Scientist: The target is an acetyltransferase from Pseudomonadota, possibly a single domain of it: MLKIIVKFRRFYQVSFSKKIQFLFFTLAKIRVLFFYKYLLKSCGKRNVILKPIFWTPENIAIGDDVIIFNGNRIEAVSEYANTVFSPEIIIESNVSLQQYCHITAAGCLVIGAGTSVLQYVVITDIDHEYESLGISPSLQPLSVKKTKIGKNCFIGAGARILAGTTLGEHCIVGANAVVKGHFPAGCVIAGIPAKIIKRYDPMTNSWCAVDKNKE

The starting minibinder is: HDDDDDDFESYFRVRVELDDGDGLKDRILDIYIYDSGDDDDPSAVVKDRNGDFSTPLPATARYERRDGKRYYIVDIYNPDSWTFLEVIIELEN

Backbone model:
Amino acid sequence: MLKIIVKFRRFYQVSFSKKIQFLFFTLAKIRVLFFYKYLLKSCGKRNVILKPIFWTPENIAIGDDVIIFNGNRIEAVSEYANTVFSPEIIIESNVSLQQYCHITAAGCLVIGAGTSVLQYVVITDIDHEYESLGISPSLQPLSVKKTKIGKNCFIGAGARILAGTTLGEHCIVGANAVVKGHFPAGCVIAGIPAKIIKRYDPMTNSWCAVDKNKE
Amino acid sequence: HDDDDDDFESYFRVRVELDDGDGLKDRILDIYIYDSGDDDDPSAVVKDRNGDFSTPLPATARYERRDGKRYYIVDIYNPDSWTFLEVIIELEN
Repeated sequence: MLKIIVKFRRFYQVSFSKKIQFLFFTLAKIRVLFFYKYLLKSCGKRNVILKPIFWTPENIAIGDDVIIFNGNRIEAVSEYANTVFSPEIIIESNVSLQQYCHITAAGCLVIGAGTSVLQYVVITDIDHEYESLGISPSLQPLSVKKTKIGKNCFIGAGARILAGTTLGEHCIVGANAVVKGHFPAGCVIAGIPAKIIKRYDPMTNSWCAVDKNKE
Repeated sequence: HDDDDDDFESYFRVRVELDDGDGLKDRILDIYIYDSGDDDDPSAVVKDRNGDFSTPLPATARYERRDGKRYYIVDIYNPDSWTFLEVIIELEN
């Protein structure tokens, strides 16, 4: 049995270093209210947004009670290789986005309400075309395939959510997984390439292994 | 028995039920701790249960080892009420 101790304290009772961290989060909330709110395409209430490395806020919509930690790159791509896009990145309410994630979209990319995205995650709806032989893939047009993360997902640290991926509600993505494809609600998804390893069974209220061969 | 499948996640959930305190009575906190096991500090996602969704809270985490025991320490900040929660999780050996 884990031993858990919880200590409640007021601001004045904590150490100097914790006071500084406290003020840092407070300043982040203030920066949203007086600055970021007016840059974002839309911004709900009670958001905490730490400084991104790069973002395109005019194409980003944020709901209520969202926390975005520092160092994220959140880029909506409006133009590439003479093609114009109408991108939007939608971060729904109660999403937690940890440090150093990269979210890149040329279409409409949605992170569903209540989803937790751990650090170093990549989420994109963009790929480069590669089919013209003799031309570098970096010079070929972007392929845009809808990517959507459903409500209440948990995206493990370092996971790569590739273009065209859809996750249903309450999917769990393992750390460092490389995910492409359509996954229904209630999946545990892991590996490189990622596969469903567990499904939620509402009949038994449990998570059951899927098509698992013992090796 | 969740042996090999759990290695890929490198996280665990701790649920904390709060009894008293300014506005924290009957609150349930879900704390998800991700620790790669390397030299990097762990990270924590802290969610305060609220209606149909859990609301995330600002938090930081660290790992400590003292007297042969291992701990995760999660500091949870509430800037709206100027209050602070420290959750100390002693790990089993």

Every structure and binding effect we discuss is computed rather than measured.

The first mutant changes binder Tyr77 to Arg and Phe84 to Asn. Tyr77 rests on the target's Gln21, Phe22 and Phe25, while Phe84 lies against its Val14 and Lys18 and pairs backbones with its Arg9. Does this lose or gain affinity?

Colleague: It loses a great deal of predicted affinity, and no reliable complex emerges. Replacing two aromatic rings with polar groups probably strips away hydrophobic packing, though I can't apportion the blame. The starting design remains our reference.

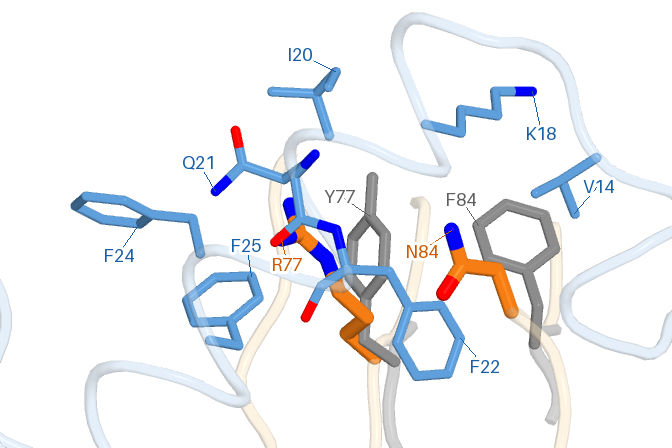
Tyr77 to Arg and Phe84 to Asn, overlaid on the earlier pose near target Val14, Lys18, Phe22 and Phe25, with old side chains gray, new ones orange and target residues blue. These views use one predicted model apiece and draw its polar contacts as dashes; some don't hold up in repeat predictions, and the text doesn't count them.

Scientist: Binder Lys47 hydrogen-bonds to target Ser116 and the backbone of Gly114. Compare Lys47 to Arg with the reference: which binds more tightly?

Colleague: The mutant, by prediction. Arginine keeps both partners and adds the target backbone at Asn94 and Thr115. Its broad guanidinium group can donate hydrogen bonds in several directions, which likely suits this cluster of backbone oxygens. This becomes the reference.

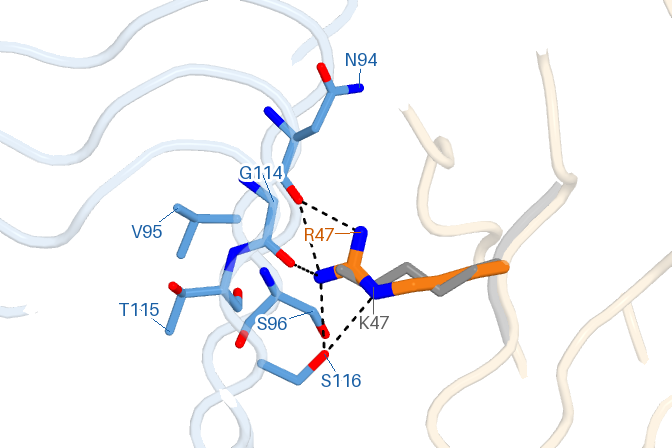
Lys47 to Arg beside target Asn94, Gly114, Thr115 and Ser116.

Scientist: Binder Pro56 sits against target Ile67 and Asn94. Any binding benefit from Pro56 to Ser?

Colleague: None; it's a predicted liability. Serine still touches Ile67 but lets go of Asn94. Proline's ring may offer both a snug fit and a backbone rigidity that serine lacks.

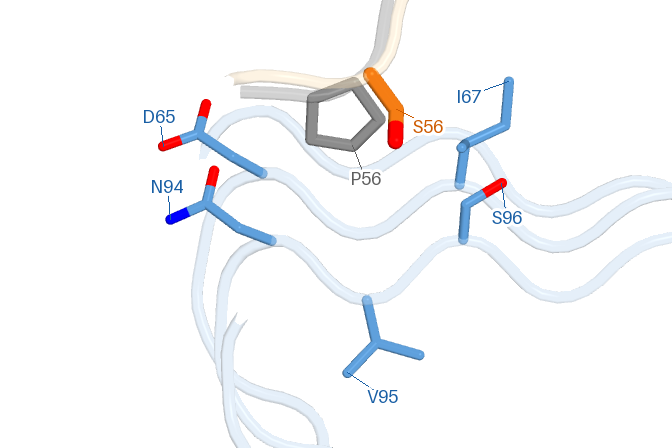
Pro56 to Ser near target Ile67 and Asn94.

Scientist: Binder Leu57 only grazes target Ile67, and Ala59 grazes target Phe25 and Phe69. With Leu57 to Tyr and Ala59 to Ser, would the complex be more or less stable?

Colleague: Less stable, as modelled. The new residues brush the same neighbors just as lightly, so their contacts don't explain the drop.

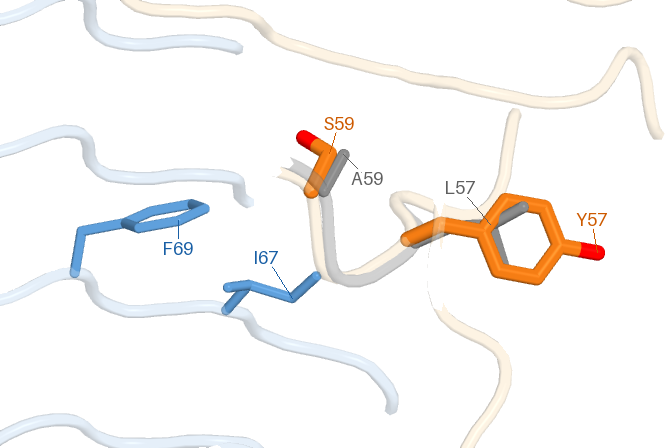
Leu57 to Tyr and Ala59 to Ser near target Ile67 and Phe69.

Scientist: Binder Asp75 forms a salt bridge with target Lys18, and binder Leu85 leans on target Phe8. Does combining Asp75 to Glu with Leu85 to Asp reduce binding?

Colleague: Yes, predicted binding falls sharply, with no dependable docked structure. Glutamate preserves the charge at 75, so I suspect the carboxylate at 85, a poor partner for a phenyl ring. Neither substitution appears alone, however.

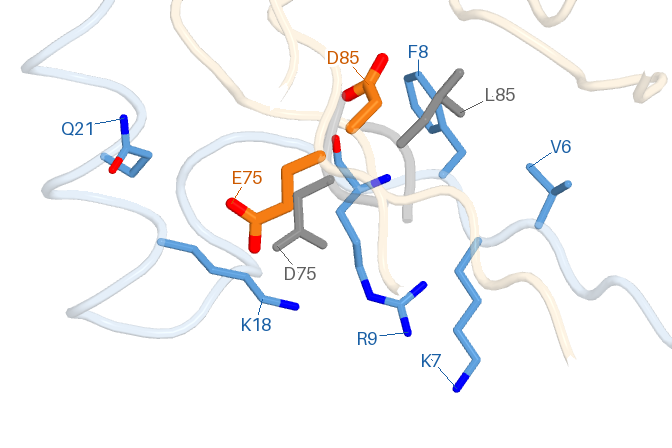
Asp75 to Glu and Leu85 to Asp, overlaid on the earlier pose near target Phe8 and Lys18.

Scientist: In a binder loop, Asp40 hydrogen-bonds to target Tyr120. Can you tell me whether Asp40 to Tyr loses or gains affinity?

Colleague: It loses predicted affinity. The new tyrosine finds no lasting contact with the target. A short hydrogen-bond acceptor apparently serves this spot better than a bulky ring.

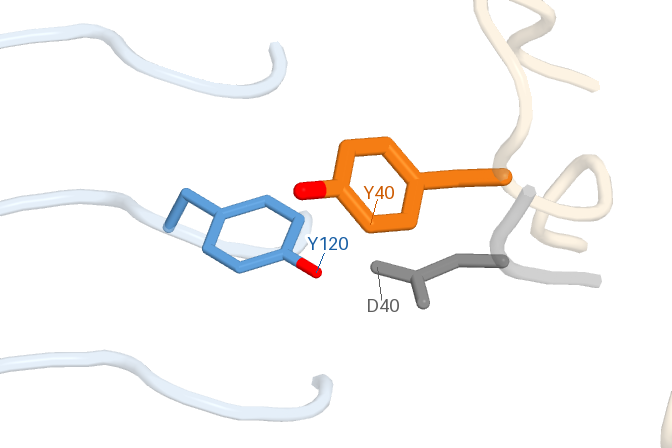
Asp40 to Tyr near target Tyr120.

Scientist: Binder Ile88 pairs backbones with target Ile5 and packs against target Lys7. Which binds more tightly, Ile88 to Met or the reference?

Colleague: The reference is expected to. Methionine retains the backbone bond but loses the packing on Lys7. Isoleucine, branched close to the backbone, favors strand geometry and may hold this pairing more firmly than flexible methionine.

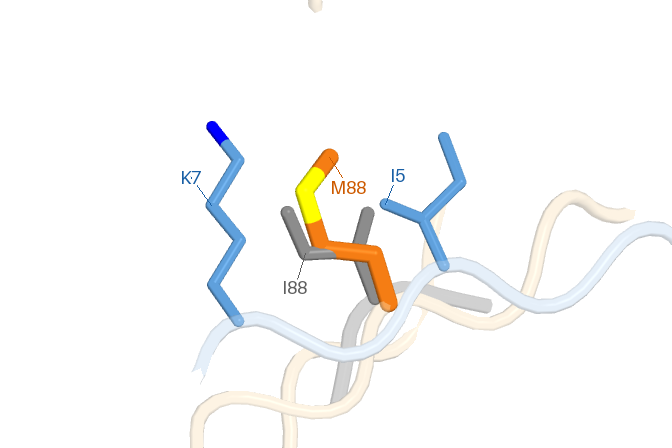
Ile88 to Met beside target Ile5 and Lys7.

Scientist: Now take binder Tyr77 to Gln with Glu90 to Met. The tyrosine covers target Gln21, Phe22 and Phe25, and Glu90 pairs backbones with target Lys3. Any benefit?

Colleague: None; the predicted penalty is large. Yet Gln77 touches the same residues and adds a hydrogen bond to Gln21, while Met90 keeps the backbone bond and packs on Lys3. The contacts alone don't account for it. Perhaps an amide is a poor substitute for a ring against two phenylalanines, but the methionine could also contribute.

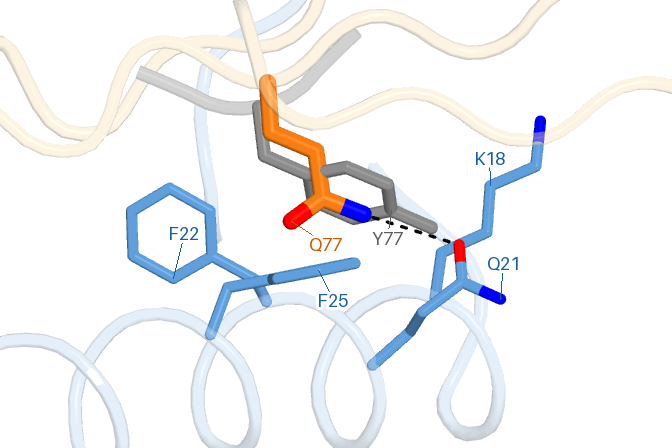
Tyr77 to Gln against target Gln21, Phe22 and Phe25.

Scientist: Binder Trp82 nestles against target Phe11 and Leu23, with a backbone hydrogen bond to Phe11. Would Trp82 to Phe make the complex more or less stable?

Colleague: Less stable, the prediction says. Phenylalanine settles on target Phe22, giving up Leu23 and both interactions with Phe11. A single ring seems too small to span the patch that tryptophan covers.

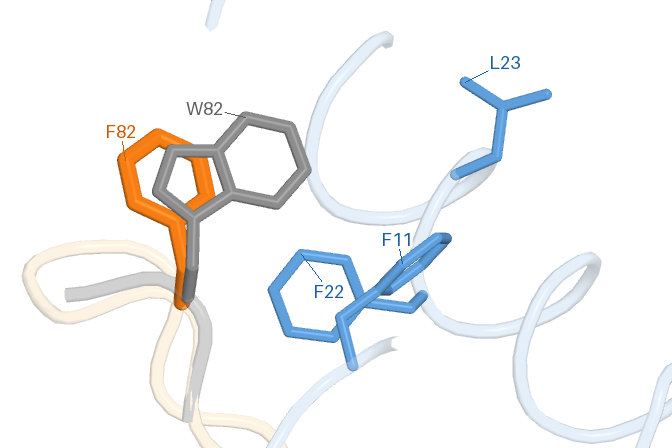
Trp82 to Phe among target Phe11, Phe22 and Leu23.

Scientist: Binder Ser43 hydrogen-bonds to target Gln119, and Arg47 to target Ser116 and the nearby backbone. Does Ser43 to Asp together with Arg47 to Tyr reduce binding?

Colleague: Yes, severely in the prediction, which yields no trustworthy binding mode. Tyrosine is unlikely to reproduce arginine's fan of hydrogen bonds, and aspartate adds a charge where a neutral hydroxyl sat. Either or both could be responsible.

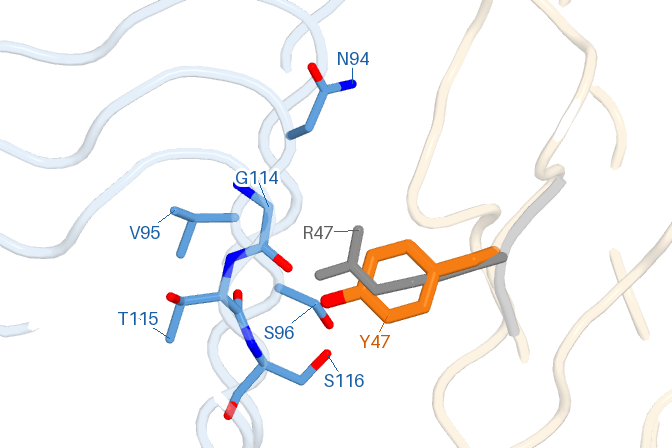
Arg47 to Tyr, overlaid on the earlier pose near target Asn94, Gly114, Thr115 and Ser116.

Scientist: What about binder Asn78 to Trp with Trp82 to Tyr? Asn78 just skims target Phe22, and Trp82 holds target Phe11 and Leu23. Is affinity lost or gained?

Colleague: Lost, by prediction. Trp78 merely skims Phe22 as well. Tyr82 behaves like the phenylalanine did, resting on Phe22 and abandoning Phe11 and Leu23. That fits a preference for the larger ring at 82, although this pair doesn't isolate it.

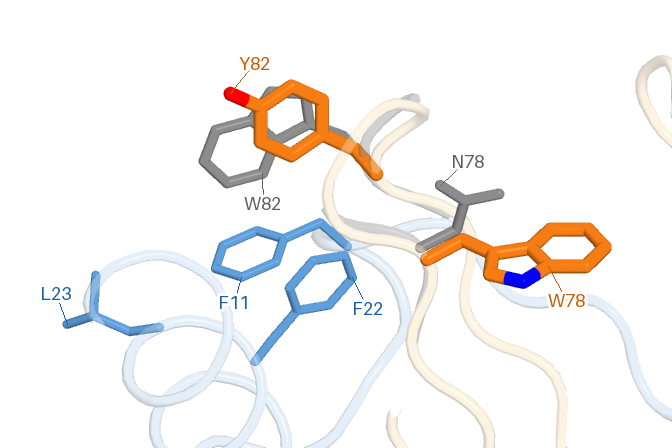
Asn78 to Trp and Trp82 to Tyr near target Phe11, Phe22 and Leu23.

Scientist: Binder Leu24 touches target Phe8, and Pro56 touches target Ile67 and Asn94. Compare Leu24 to Phe plus Pro56 to Glu with the reference: which holds the target more tightly?

Colleague: The reference, by a wide predicted margin; the mutant has no convincing placement on the target. Glutamate would put a negative charge near target Asp65 and remove proline's rigidity, while the larger residue at 24 might crowd Phe8. Both explanations are tentative.

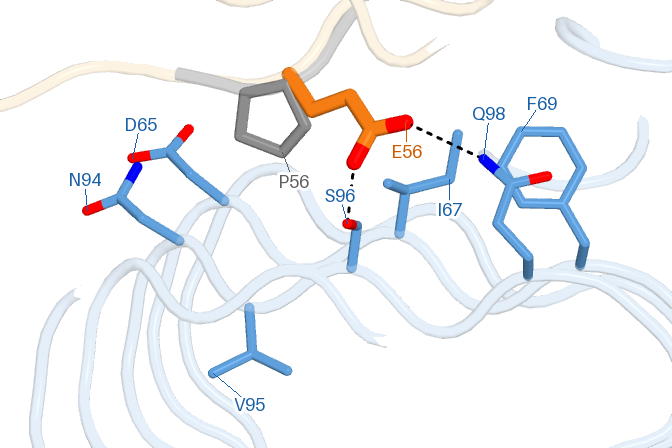
Pro56 to Glu near target Asp65, Ile67 and Asn94.

Scientist: Staying with that proline against target Ile67 and Asn94, is there any benefit from Pro56 to Gln alone?

Colleague: No, it's a computed liability. Glutamine hydrogen-bonds to target Ser96 and the backbone of Asp65, Asn94 and Val95, and packs on Ile67 and Ser96. Those bonds may not repay the cost of shedding water and immobilizing a flexible side chain. Since serine also falls short, proline's shape may matter more than extra polar contacts.

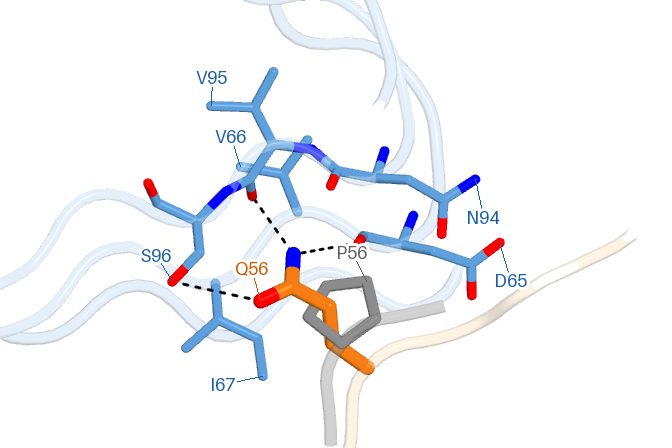
Pro56 to Gln among target Asp65, Ile67, Asn94, Val95 and Ser96.

Scientist: In the binder's loops, Ser36 has no persistent target contact and Pro79 rests on target Lys29. With Ser36 to Asn and Pro79 to Leu, is the complex more or less stable?

Colleague: More stable, as modelled. Leu79 leaves Lys29 for target Phe22 and Phe25, while Asn36 only brushes target Gln119. Extra hydrophobic cover for those rings is the likelier cause, though the substitutions arrive together. Both go into the new reference.

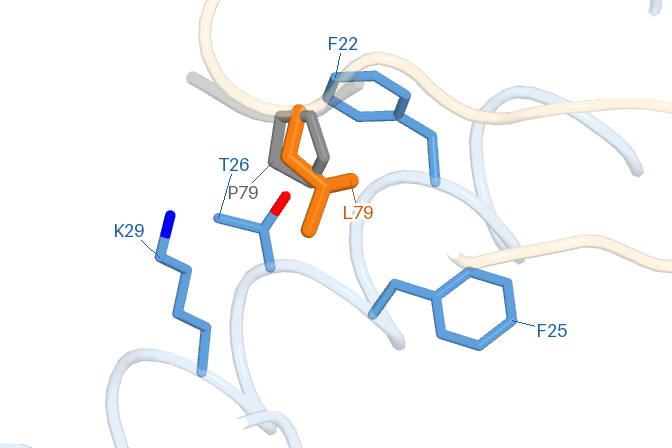
Pro79 to Leu near target Phe22, Phe25 and Lys29.

Scientist: The binder's own Phe8 lies on target Val188, Ile197 and Lys198, and Tyr77 on target Gln21, Phe22 and Phe25. Does Phe8 to Met with Tyr77 to Val reduce binding?

Colleague: Yes, it reduces predicted binding. Met8 keeps Val188 and picks up target Ile172, but loses Ile197 and Lys198. Val77 keeps the phenylalanines and loses Gln21. Both remain hydrophobic, so the missing breadth of one or both rings may be the problem.

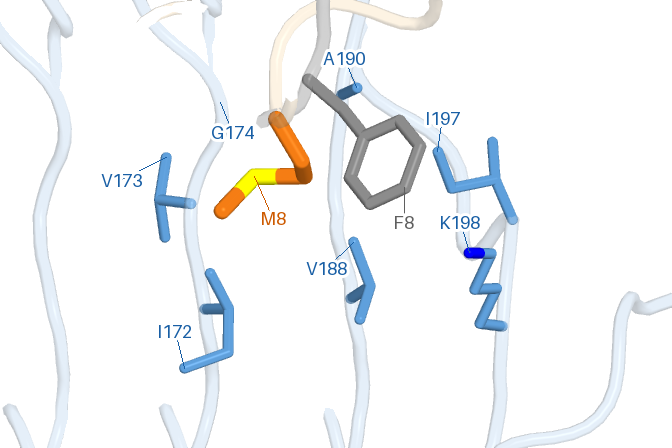
Binder Phe8 to Met near target Ile172, Val188, Ile197 and Lys198.

Scientist: Consider binder Arg47 to Thr with Trp82 to Phe. Arg47 bonds to target Asn94, Gly114, Thr115 and Ser116, and Trp82 now spans target Phe11, Phe22 and Leu23. Does affinity go down or up?

Colleague: Down, in the prediction. Threonine makes no steady target contact, presumably because it is too short. Phe82 keeps the backbone bond to Phe11 this time, but packs only on Phe22. Both losses plausibly contribute.

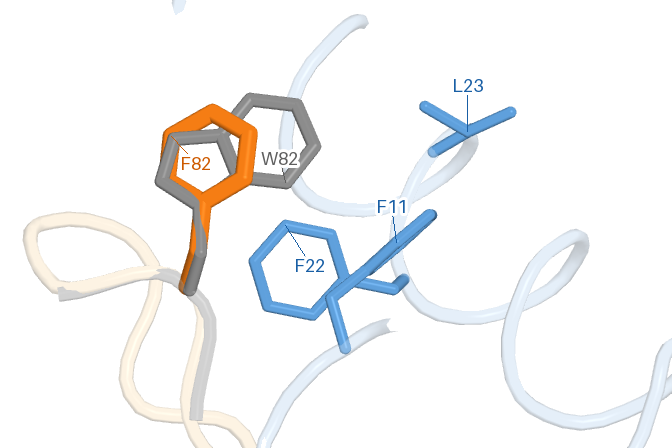
Trp82 to Phe beside target Phe11, Phe22 and Leu23.

Scientist: Which design comes out best overall?

Colleague: The one carrying Ser36 to Asn, Lys47 to Arg and Pro79 to Leu. It is predicted to bind far better than the starting design, with a confidently modelled interface. Its sequence is: HDDDDDDFESYFRVRVELDDGDGLKDRILDIYIYDNGDDDDPSAVVRDRNGDFSTPLPATARYERRDGKRYYIVDIYNLDSWTFLEVIIELEN

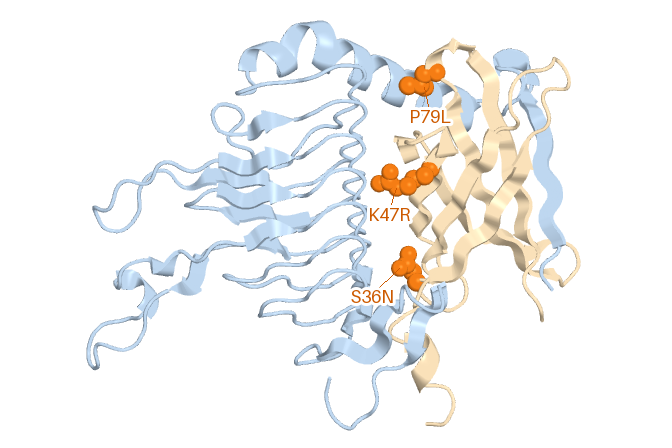
The whole final complex, with the target pale blue, the binder pale orange and the side chains that differ from the start as orange spheres.

Scientist: So what does this target want from a binder?

Colleague: The modelled interface rests on a binder strand, residues 82 to 90, pairing backbones with target Lys3 through Phe11. Along it, the predictions favor tryptophan at 82 and isoleucine at 88. They also support broad hydrophobic cover of the target helix bearing Phe22 and Phe25, from binder Tyr77, Leu79 and Phe84, and keeping binder Phe8 and Leu85 on their hydrophobic partners, although the evidence for these comes from paired substitutions.

Elsewhere, they favor arginine at binder position 47 to reach the target backbone, proline at 56 against target Ile67, and aspartate at 40 near target Tyr120. Binder Asp75 and Glu86 complement target Lys18 in the model, though neither is tested alone.

The predictions argue against shrinking the aromatic side chains or putting polar and charged groups on hydrophobic patches. Nor do they favor added bulk that finds nothing to pack against, or trading Pro56 for extra hydrogen bonds.